# Mutations in a minibinder directed at alkyl hydroperoxide reductase C

The target is alkyl hydroperoxide reductase C from Pseudomonadota.

Target sequence: MISIGNTIPDVTCEAYLPDGRIEPISLTHYRGRWLVLFFWPLDFTFVCPTEIRAYSDLSHDFDLSGAVLLGASVDSAHAHRAWVRHGLGAVKFPMLGDVSRSLAQGFGILADNGVAVRATFIVNPEGRVMSIAANDLNVGRSARETLRLLHALQSGELTACEWQPGQSFVAAA

Starting minibinder: GGDFDEDESFEEFAEAFLARAREQLQDDEEEIAELERILERIDESEWGEEFRRIYNEVEDDEELIDYIAMVHAFRRRLNQ

Computed backbone of the complex, before any changes:
Amino acid sequence: MISIGNTIPDVTCEAYLPDGRIEPISLTHYRGRWLVLFFWPLDFTFVCPTEIRAYSDLSHDFDLSGAVLLGASVDSAHAHRAWVRHGLGAVKFPMLGDVSRSLAQGFGILADNGVAVRATFIVNPEGRVMSIAANDLNVGRSARETLRLLHALQSGELTACEWQPGQSFVAAA
Amino acid sequence: GGDFDEDESFEEFAEAFLARAREQLQDDEEEIAELERILERIDESEWGEEFRRIYNEVEDDEELIDYIAMVHAFRRRLNQ
């Protein structure tokens, strides 16, 4: 697994875009911006589209916070487009098709069965990993927690447990 | 019960789809054989009717490319 402070890999994937196009996206294109990248194992699951919808619902908030939001799975960008059209519904962030597994492998989250681990990464404008969350529970609040963590990291301050944007910071000892 | 016979045999659907896919994939025999194998698994699953229904909405080559990608994505799902 990639470590906190490591530079993310220089990987290019075809991506399905919110405007309906499929285009290559390089992760190095986003240097100078914060990047939130989250992975799901497989397209066409009927049990767990709720995380993708939660991130989509918050896409504007991530944008206002100066962050690029990207999602990825090992399915192609064309599979992403088919999923959006025939089940998932509109998605307001680019969906990367990690067909080669280079993206999941570079982040160290490619499982033995050839799919991505359910994981979320926050990356700073220099391309360094600042937060890693990996769990099999991605229901409900994970996208909002990611936004909270993004804001805490962007502040550069000491934050208390359960800190929310707008609350005071812990004074340095 | 529906009063309309909306069902095509899976065999008829698969033959029509694979003929179009063969043109799109430039006779890639390995990929065509894989698509056929996946379609048999889809037909055995609860998804067979839905996949046939979606194919009836495929009109152009871009939609066909997406449909082929959907069949491949489902292979990974079936292996779970």
């Amino acid at each position: 697994m990639i470590s906190i402070g490591n530079t993310i890999p220089d990987v290019t994937c075809e991506a399905y875009l919110p405007d309906g196009r499929i285009e290559p996206i390089s992760l190095t294109h986003y240097r100078g911006r914060w990047l939130v990248l989250f992975f799901w194992p497989l397209d066409f699951t009927f049990v767990c589209p709720t995380e993708i919808r939660a991130y989509s619902d918050l896409s504007h908030d991530f944008d206002l916070s100066g962050a690029v939001l990207l999602g990825a799975s090992v399915d192609s960008a064309h599979a992403h487009r088919a999923w959006v059209r025939h089940g998932l519904g509109a998605v307001k962030f680019p969906m990367l098709g990690d067909v080669s597994r280079s993206l999941a492998q570079g982040f160290g989250i490619l499982a033995d069965n050839g799919v991505a681990v359910r994981a979320t990464f926050i990356v700073n404008p220099e391309g360094r990993v600042m937060s890693i969350a990996a769990n099999d529970l991605n229901v409900g609040r994970s996208a909002r927690e990611t936004l909270r963590l993004l804001h805490a990291l962007q502040s550069g301050e000491l934050t208390a447990c359960e800190w929310q944007p707008g609350q005071s910071f812990v004074a340095a000892a | 019960g529906g009063d309309f016979d909306e069902d095509e045999s899976f065999e008829e659907f698969a033959e029509a789809f694979l003929a179009r896919a063969r043109e799109q994939l430039q006779d890639d025999e390995e990929e065509i054989a894989e698509l056929e194998r996946i379609l048999e698994r889809i037909d055995e699953s609860e998804w067979g009717e839905e996949f046939r229904r979606i194919y009836n909405e495929v009109e152009d080559d871009e939609e066909l490319i997406d449909y082929i990608a959907m069949v491949h994505a489902f292979r990974r799902r079936l292996n779970q």

All structures and changes in binding described here are computer predictions, not laboratory measurements.

## Helix 4 and the target's helical face

The first variant combines E62P and E63K, and computed binding falls steeply. In the starting design, the binder's Glu62, in helix 4, packs against the target's Arg81 and forms a salt bridge with it, while its neighbor Glu63 only grazes the target's Arg85. The variant cannot be placed on the target with confidence. Proline removes a negative charge and may strain the helix, and lysine brings a positive charge toward the arginines. Either could be responsible, and the starting design stays.

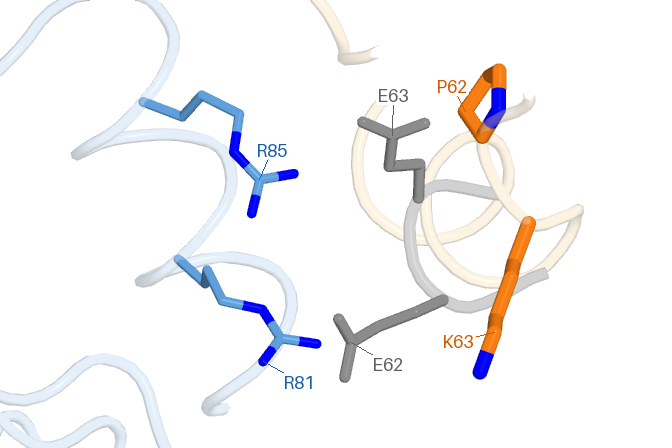
E62P and E63K are laid onto the earlier pose near the target's Arg81 and Arg85, with old side chains in gray, new ones in orange and target residues in blue. Dashes in these pictures mark polar contacts in a single prediction; some don't hold up in repeat predictions, and the text doesn't count them.

With V71L, also in helix 4, the binder is more likely to bind, by the model. Neither valine nor leucine makes steady contact with the target here, so the contacts do not explain the gain. Leucine generally suits a helix better than the β-branched valine, and it may help the binder hold its shape. This variant becomes the best design so far.

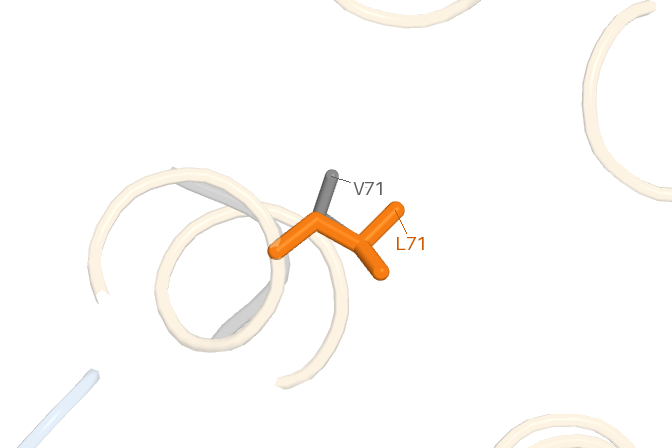
V71L is shown with no target residue close enough to be drawn.

The mutation D66N sends computed binding sharply down. The binder's Asp66, in helix 4, hydrogen bonds to the target's His78, and both packs against and forms a salt bridge with the target's Arg81. With asparagine there is no reliable pose. Because the two side chains are nearly the same size and shape, the result suggests that the negative charge matters. Asp66 is retained.

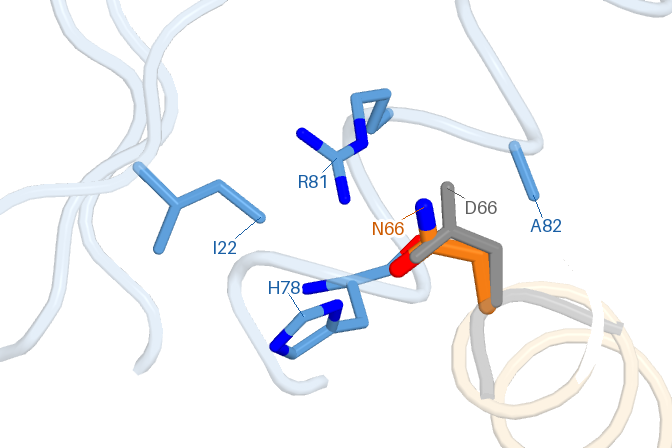
D66N is laid onto the earlier pose among the target's Ile22, His78, Arg81 and Ala82.

A73S makes the design less likely to bind, by the model. The binder's Ala73, in helix 4, rests against the target's Phe44. Serine keeps that contact and adds a hydrogen bond to the target's Asp75, yet the mutation is not carried forward. A hydroxyl must give up bound water to enter an interface, and beside an aromatic ring the new bond may not repay that cost.

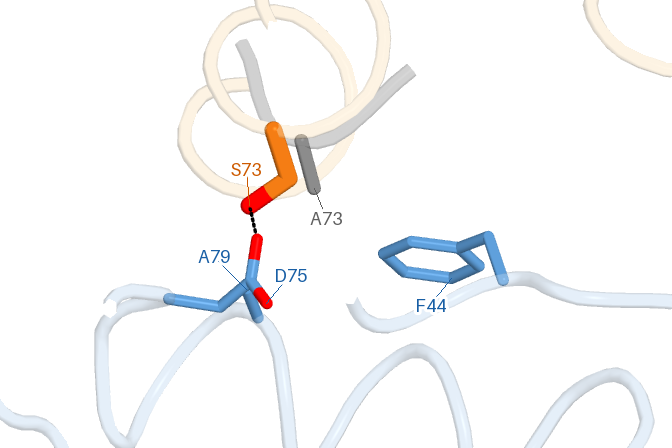
A73S is shown with the target's Phe44, Asp75 and Ala79.

When E57Q and D66G are made together, computed binding drops a long way and no dependable pose emerges. The binder's Glu57, in helix 3, has only a glancing contact with the target's His86. Glycine at binder position 66 removes the side chain that engages the target's His78 and Arg81, and it tends to loosen a helix. Given the result for D66N, this is the likelier cause, although the pair does not separate the effects. Both mutations are discarded.

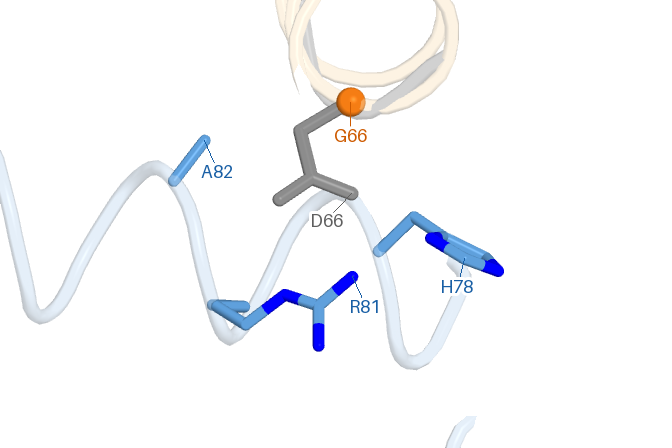
D66G is laid onto the earlier pose beside the target's His78, Arg81 and Ala82.

The variant carrying D66W and R77E is far less likely to bind, by the model, and its position on the target is uncertain. Tryptophan puts a bulky, neutral ring where the binder's Asp66 pairs with the target's Arg81. Farther along helix 4, the binder's Arg77 packs against the target's Leu42, Phe44 and Thr45 and hydrogen bonds to the Phe44 backbone. Glutamate reverses its charge and cannot donate such a bond. Losing the aspartate could be enough to explain the outcome, so little is learned about position 77. The V71L design remains the best so far.

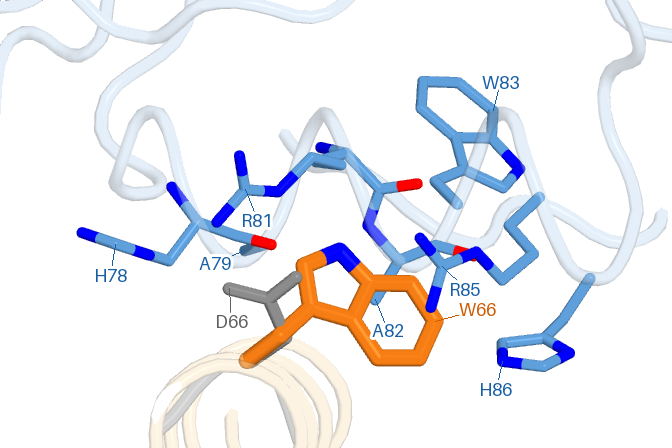
D66W is laid onto the earlier pose against the target's helical face, including His78, Arg81, Ala82 and Arg85.

## The binder's tail and the flanks of the site

Computed binding goes down with Q80R. Gln80, in the loop that ends the binder, packs against the target's Leu42 and hydrogen bonds to the target's Asn113. Arginine merely brushes the target's Leu42, Asn113 and Val115. A long, charged side chain may be poorly suited to this partly nonpolar edge, and the mutation is set aside.

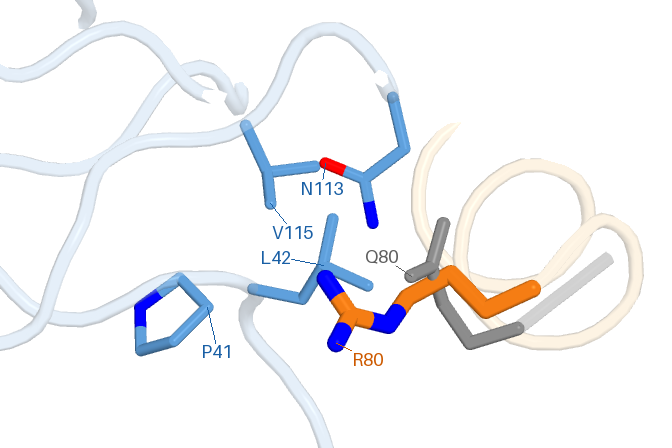
Q80R is shown near the target's Pro41, Leu42, Asn113 and Val115.

Pairing E57V with R76S lowers computed binding greatly. Valine at binder position 57 grazes the target's His86, much as glutamate does. The larger change in contacts is in helix 4, where the binder's Arg76 packs against the target's Leu42 and forms a salt bridge with the target's Asp75, despite lying near the like charge of the target's Arg101. Serine loses the bridge and scarcely reaches Leu42. These losses offer a plausible explanation, but valine could also unsettle helix 3. A new salt bridge from the binder's Glu62 to the target's Arg85 does not compensate, and neither mutation is kept.

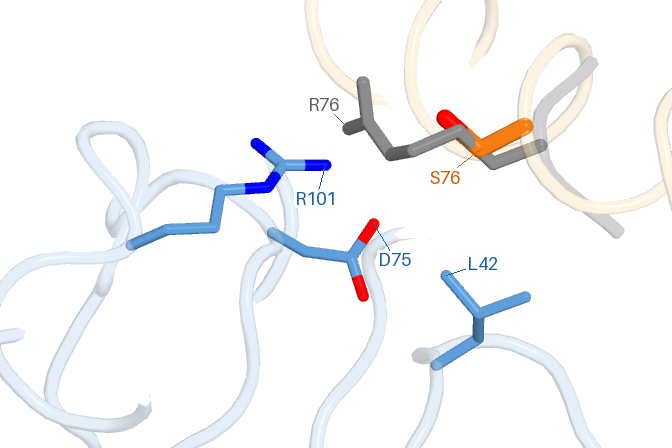
R76S is shown with the target's Leu42, Asp75 and Arg101.

E57P on its own leaves the design much less likely to bind, by the model. The faint contact between binder position 57 and the target's His86 disappears, and the binder's Glu62 again gains a salt bridge to the target's Arg85. Such modest changes hardly account for the size of the effect. Proline lacks the backbone hydrogen that a helix needs and may distort helix 3, so Glu57 stays.

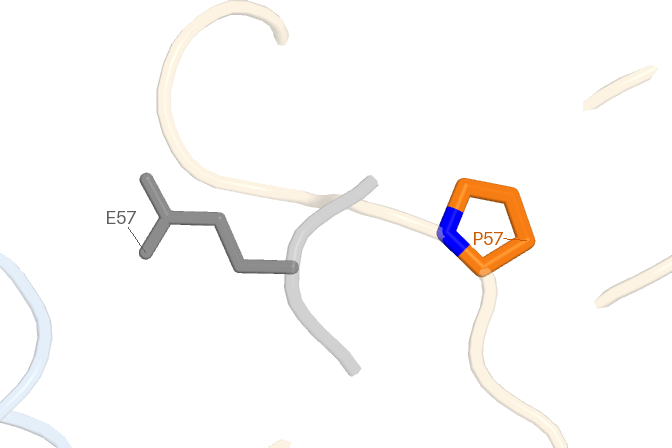
E57P is shown with the old binder laid onto the new pose and no target residue near enough to be drawn.

## Helix 4 from the target's His78 to its Phe44 loop

With I65T, computed binding is essentially unchanged. The binder's Ile65, in helix 4, packs against the target's His78, and so does threonine. Elsewhere, the binder's Arg77 gains hydrogen bonds to the backbone of the target's Leu42 and Asp43, without a net benefit. Position 65 appears to tolerate a smaller, more polar side chain with similar branching, but the best design so far keeps isoleucine.

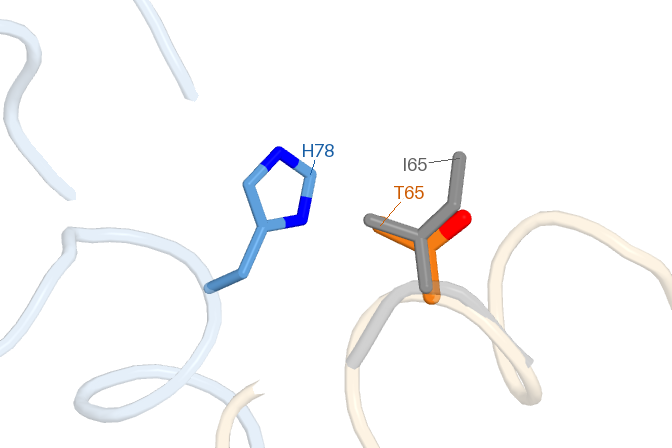
I65T is shown against the target's His78.

By the model, R77H makes binding less likely. Where the binder's Arg77 lies along the target's Leu42, Phe44 and Thr45 and bonds to the Phe44 backbone, histidine retains only the packing on Phe44. Its rigid ring may fit this loop awkwardly, lacking the flexibility of arginine while still demanding room. The mutation is not adopted.

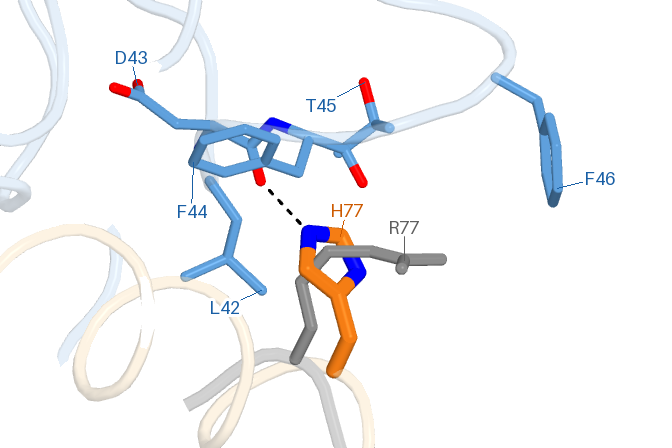
R77H is shown beside the target's loop from Leu42 to Phe46.

M70E brings a large fall in computed binding, and the variant finds no convincing pose. The binder's Met70, in helix 4, packs against the target's Phe44 and Ala82. Methionine is flexible and nonpolar, which suits these partners. Glutamate probably forces a charge into a hydrophobic patch, so the benefit of acidic residues near the target's arginines does not seem to extend here. Met70 is retained.

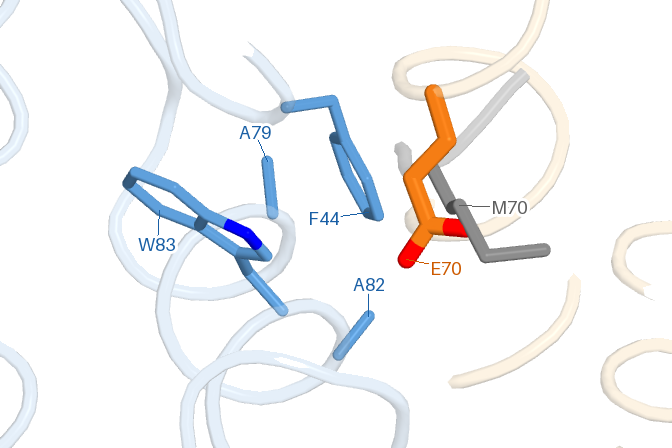
M70E is laid out with the target's Phe44, Ala79, Ala82 and Trp83.

Computed binding goes up with F74I. The binder's Phe74, in helix 4, packs against the target's Phe46, whereas isoleucine packs against the target's Phe44. The binder's Arg77 also gains hydrogen bonds to the backbone of the target's Leu42 and Asp43, but these appear with I65T too and bring no gain there. The likelier inference is that a smaller aliphatic side chain fits better around Phe44. F74I joins V71L in the best design so far.

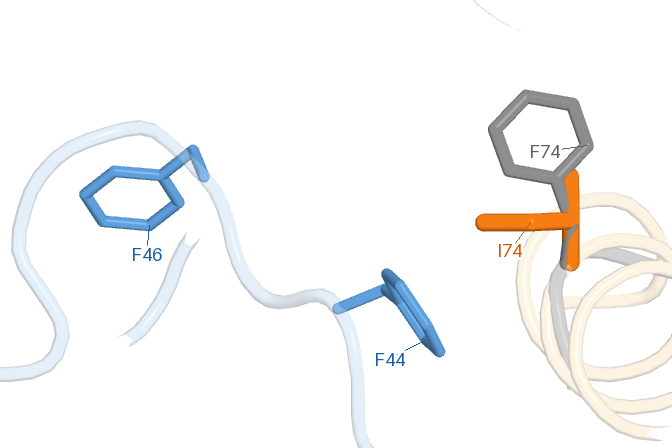
F74I is shown with the target's Phe44 and Phe46.

## The end of helix 4 and the face of helix 3

The combination of R77A and Q80L is more likely to bind, by the model. The binder's Arg77 gives up its hydrogen bonds to the backbone of the target's Leu42, Asp43 and Phe44, along with its packing on Leu42 and Thr45, leaving alanine against Phe44 alone. Leucine at binder position 80 makes no steady contact, where glutamine engages the target's Leu42 and Asn113. Contacts therefore do not explain the gain. Alanine may stabilize the helix and spare the cost of immobilizing a long side chain, but neither mutation can be credited separately. Both are carried forward.

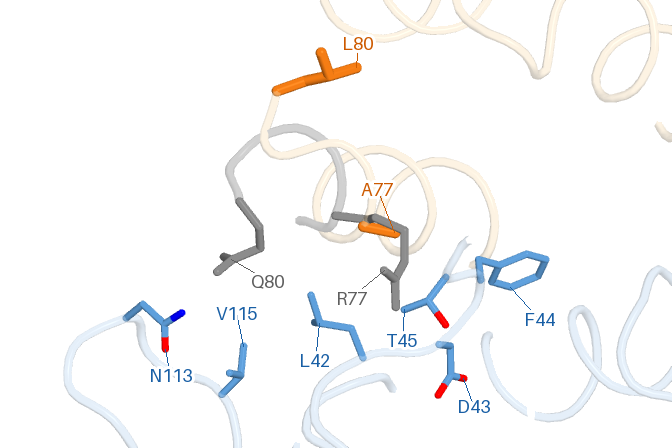
R77A and Q80L are shown with the target's Leu42, Asp43, Phe44, Thr45, Asn113 and Val115.

I54V leaves the design about as likely to bind, by the model. In helix 3 of the binder, valine packs against the target's His86 as isoleucine does, although the binder's Ala77 loses its contact with the target's Phe44. The extra carbon of isoleucine seems to matter little, and the best design so far is unchanged.

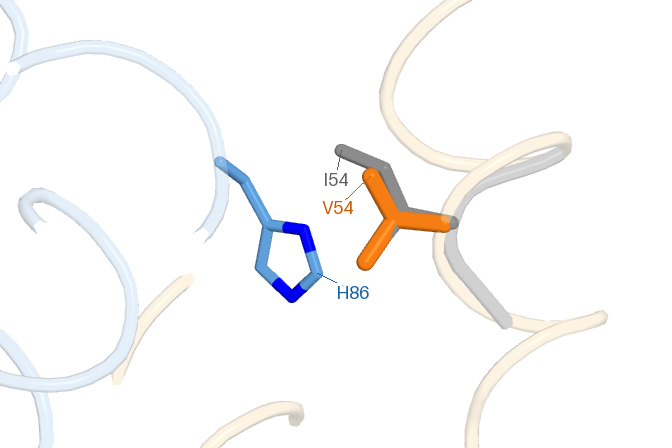
I54V is shown against the target's His86.

With F51A and A77N together, computed binding declines. Neither phenylalanine nor alanine at binder position 51, in helix 3, touches the target steadily. Asparagine at binder position 77 trades packing on the target's Phe44 for packing on its Leu42 and hydrogen bonds to its Asp43 and Phe44 backbone, while the binder's Leu80 comes to rest on the target's Asn113. Removing the phenylalanine ring may weaken the binder's own core, and asparagine suits a helix less well than alanine. Either could outweigh the added contacts, and both mutations are dropped.

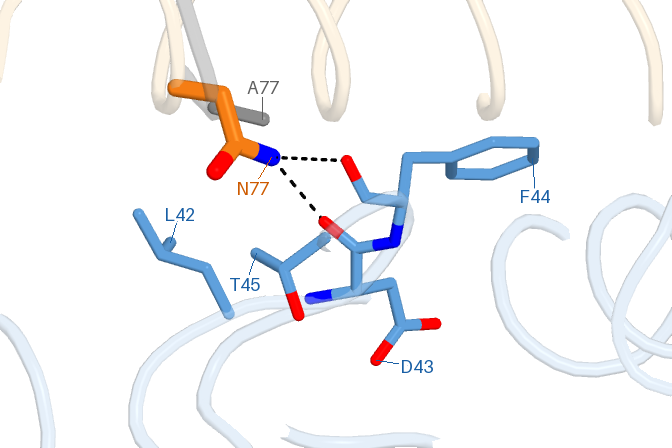
A77N is shown with the target's Leu42, Asp43, Phe44 and Thr45.

## What the target wants from a binder

The best design overall carries V71L, F74I, R77A and Q80L. Its interface is predicted with confidence, and by the model it is far more likely to bind than the starting design.

Its sequence is: GGDFDEDESFEEFAEAFLARAREQLQDDEEEIAELERILERIDESEWGEEFRRIYNEVEDDEELIDYIAMLHAIRRALNL

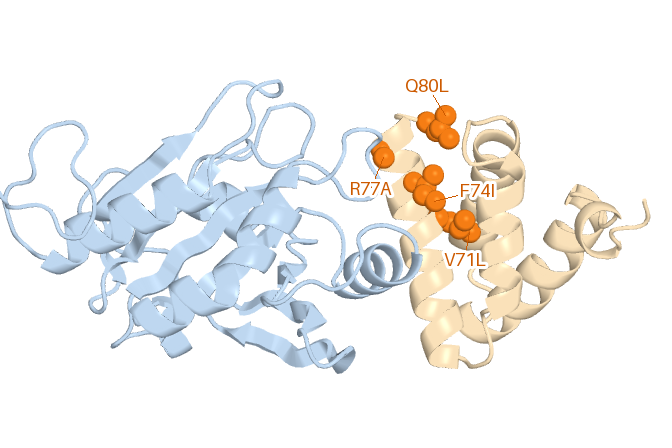
The whole complex is shown with the target in pale blue, the binder in pale orange and the side chains that differ from the start as orange spheres.

The predictions favor a binder helix that presents acidic side chains to the target's arginines and nonpolar ones to its Phe44. On the acidic side, the clearest requirement is the binder's Asp66, which engages the target's His78 and Arg81. The binder's Glu62 also pairs with the target's Arg81, and in the best design its Glu57 and Glu63 pair with the target's Arg85. The binder's Ile65 and Ala69 pack against the target's His78, and its Ile54 against His86, with threonine tolerated at position 65 and valine at 54.

Around the target's Phe44, the predictions favor the binder's Met70, Ala73 and Ile74, accompanied by Trp47 and Ala77. The binder's Arg76 reaches the target's Leu42 and Asp75 and appears worth keeping, although it is never mutated alone. Away from steady contact, leucine is favored at binder position 71, while the support for Ala77 and Leu80 applies only to the pair.

The predictions argue against removing the charge at binder position 66, placing glutamate at 70 or serine at 73, using histidine at 77 or arginine at 80, and putting proline into the helices. Extra hydrogen bonds are not reliably rewarded. What the model appears to favor is matched charge, close nonpolar packing and an undisturbed helical scaffold.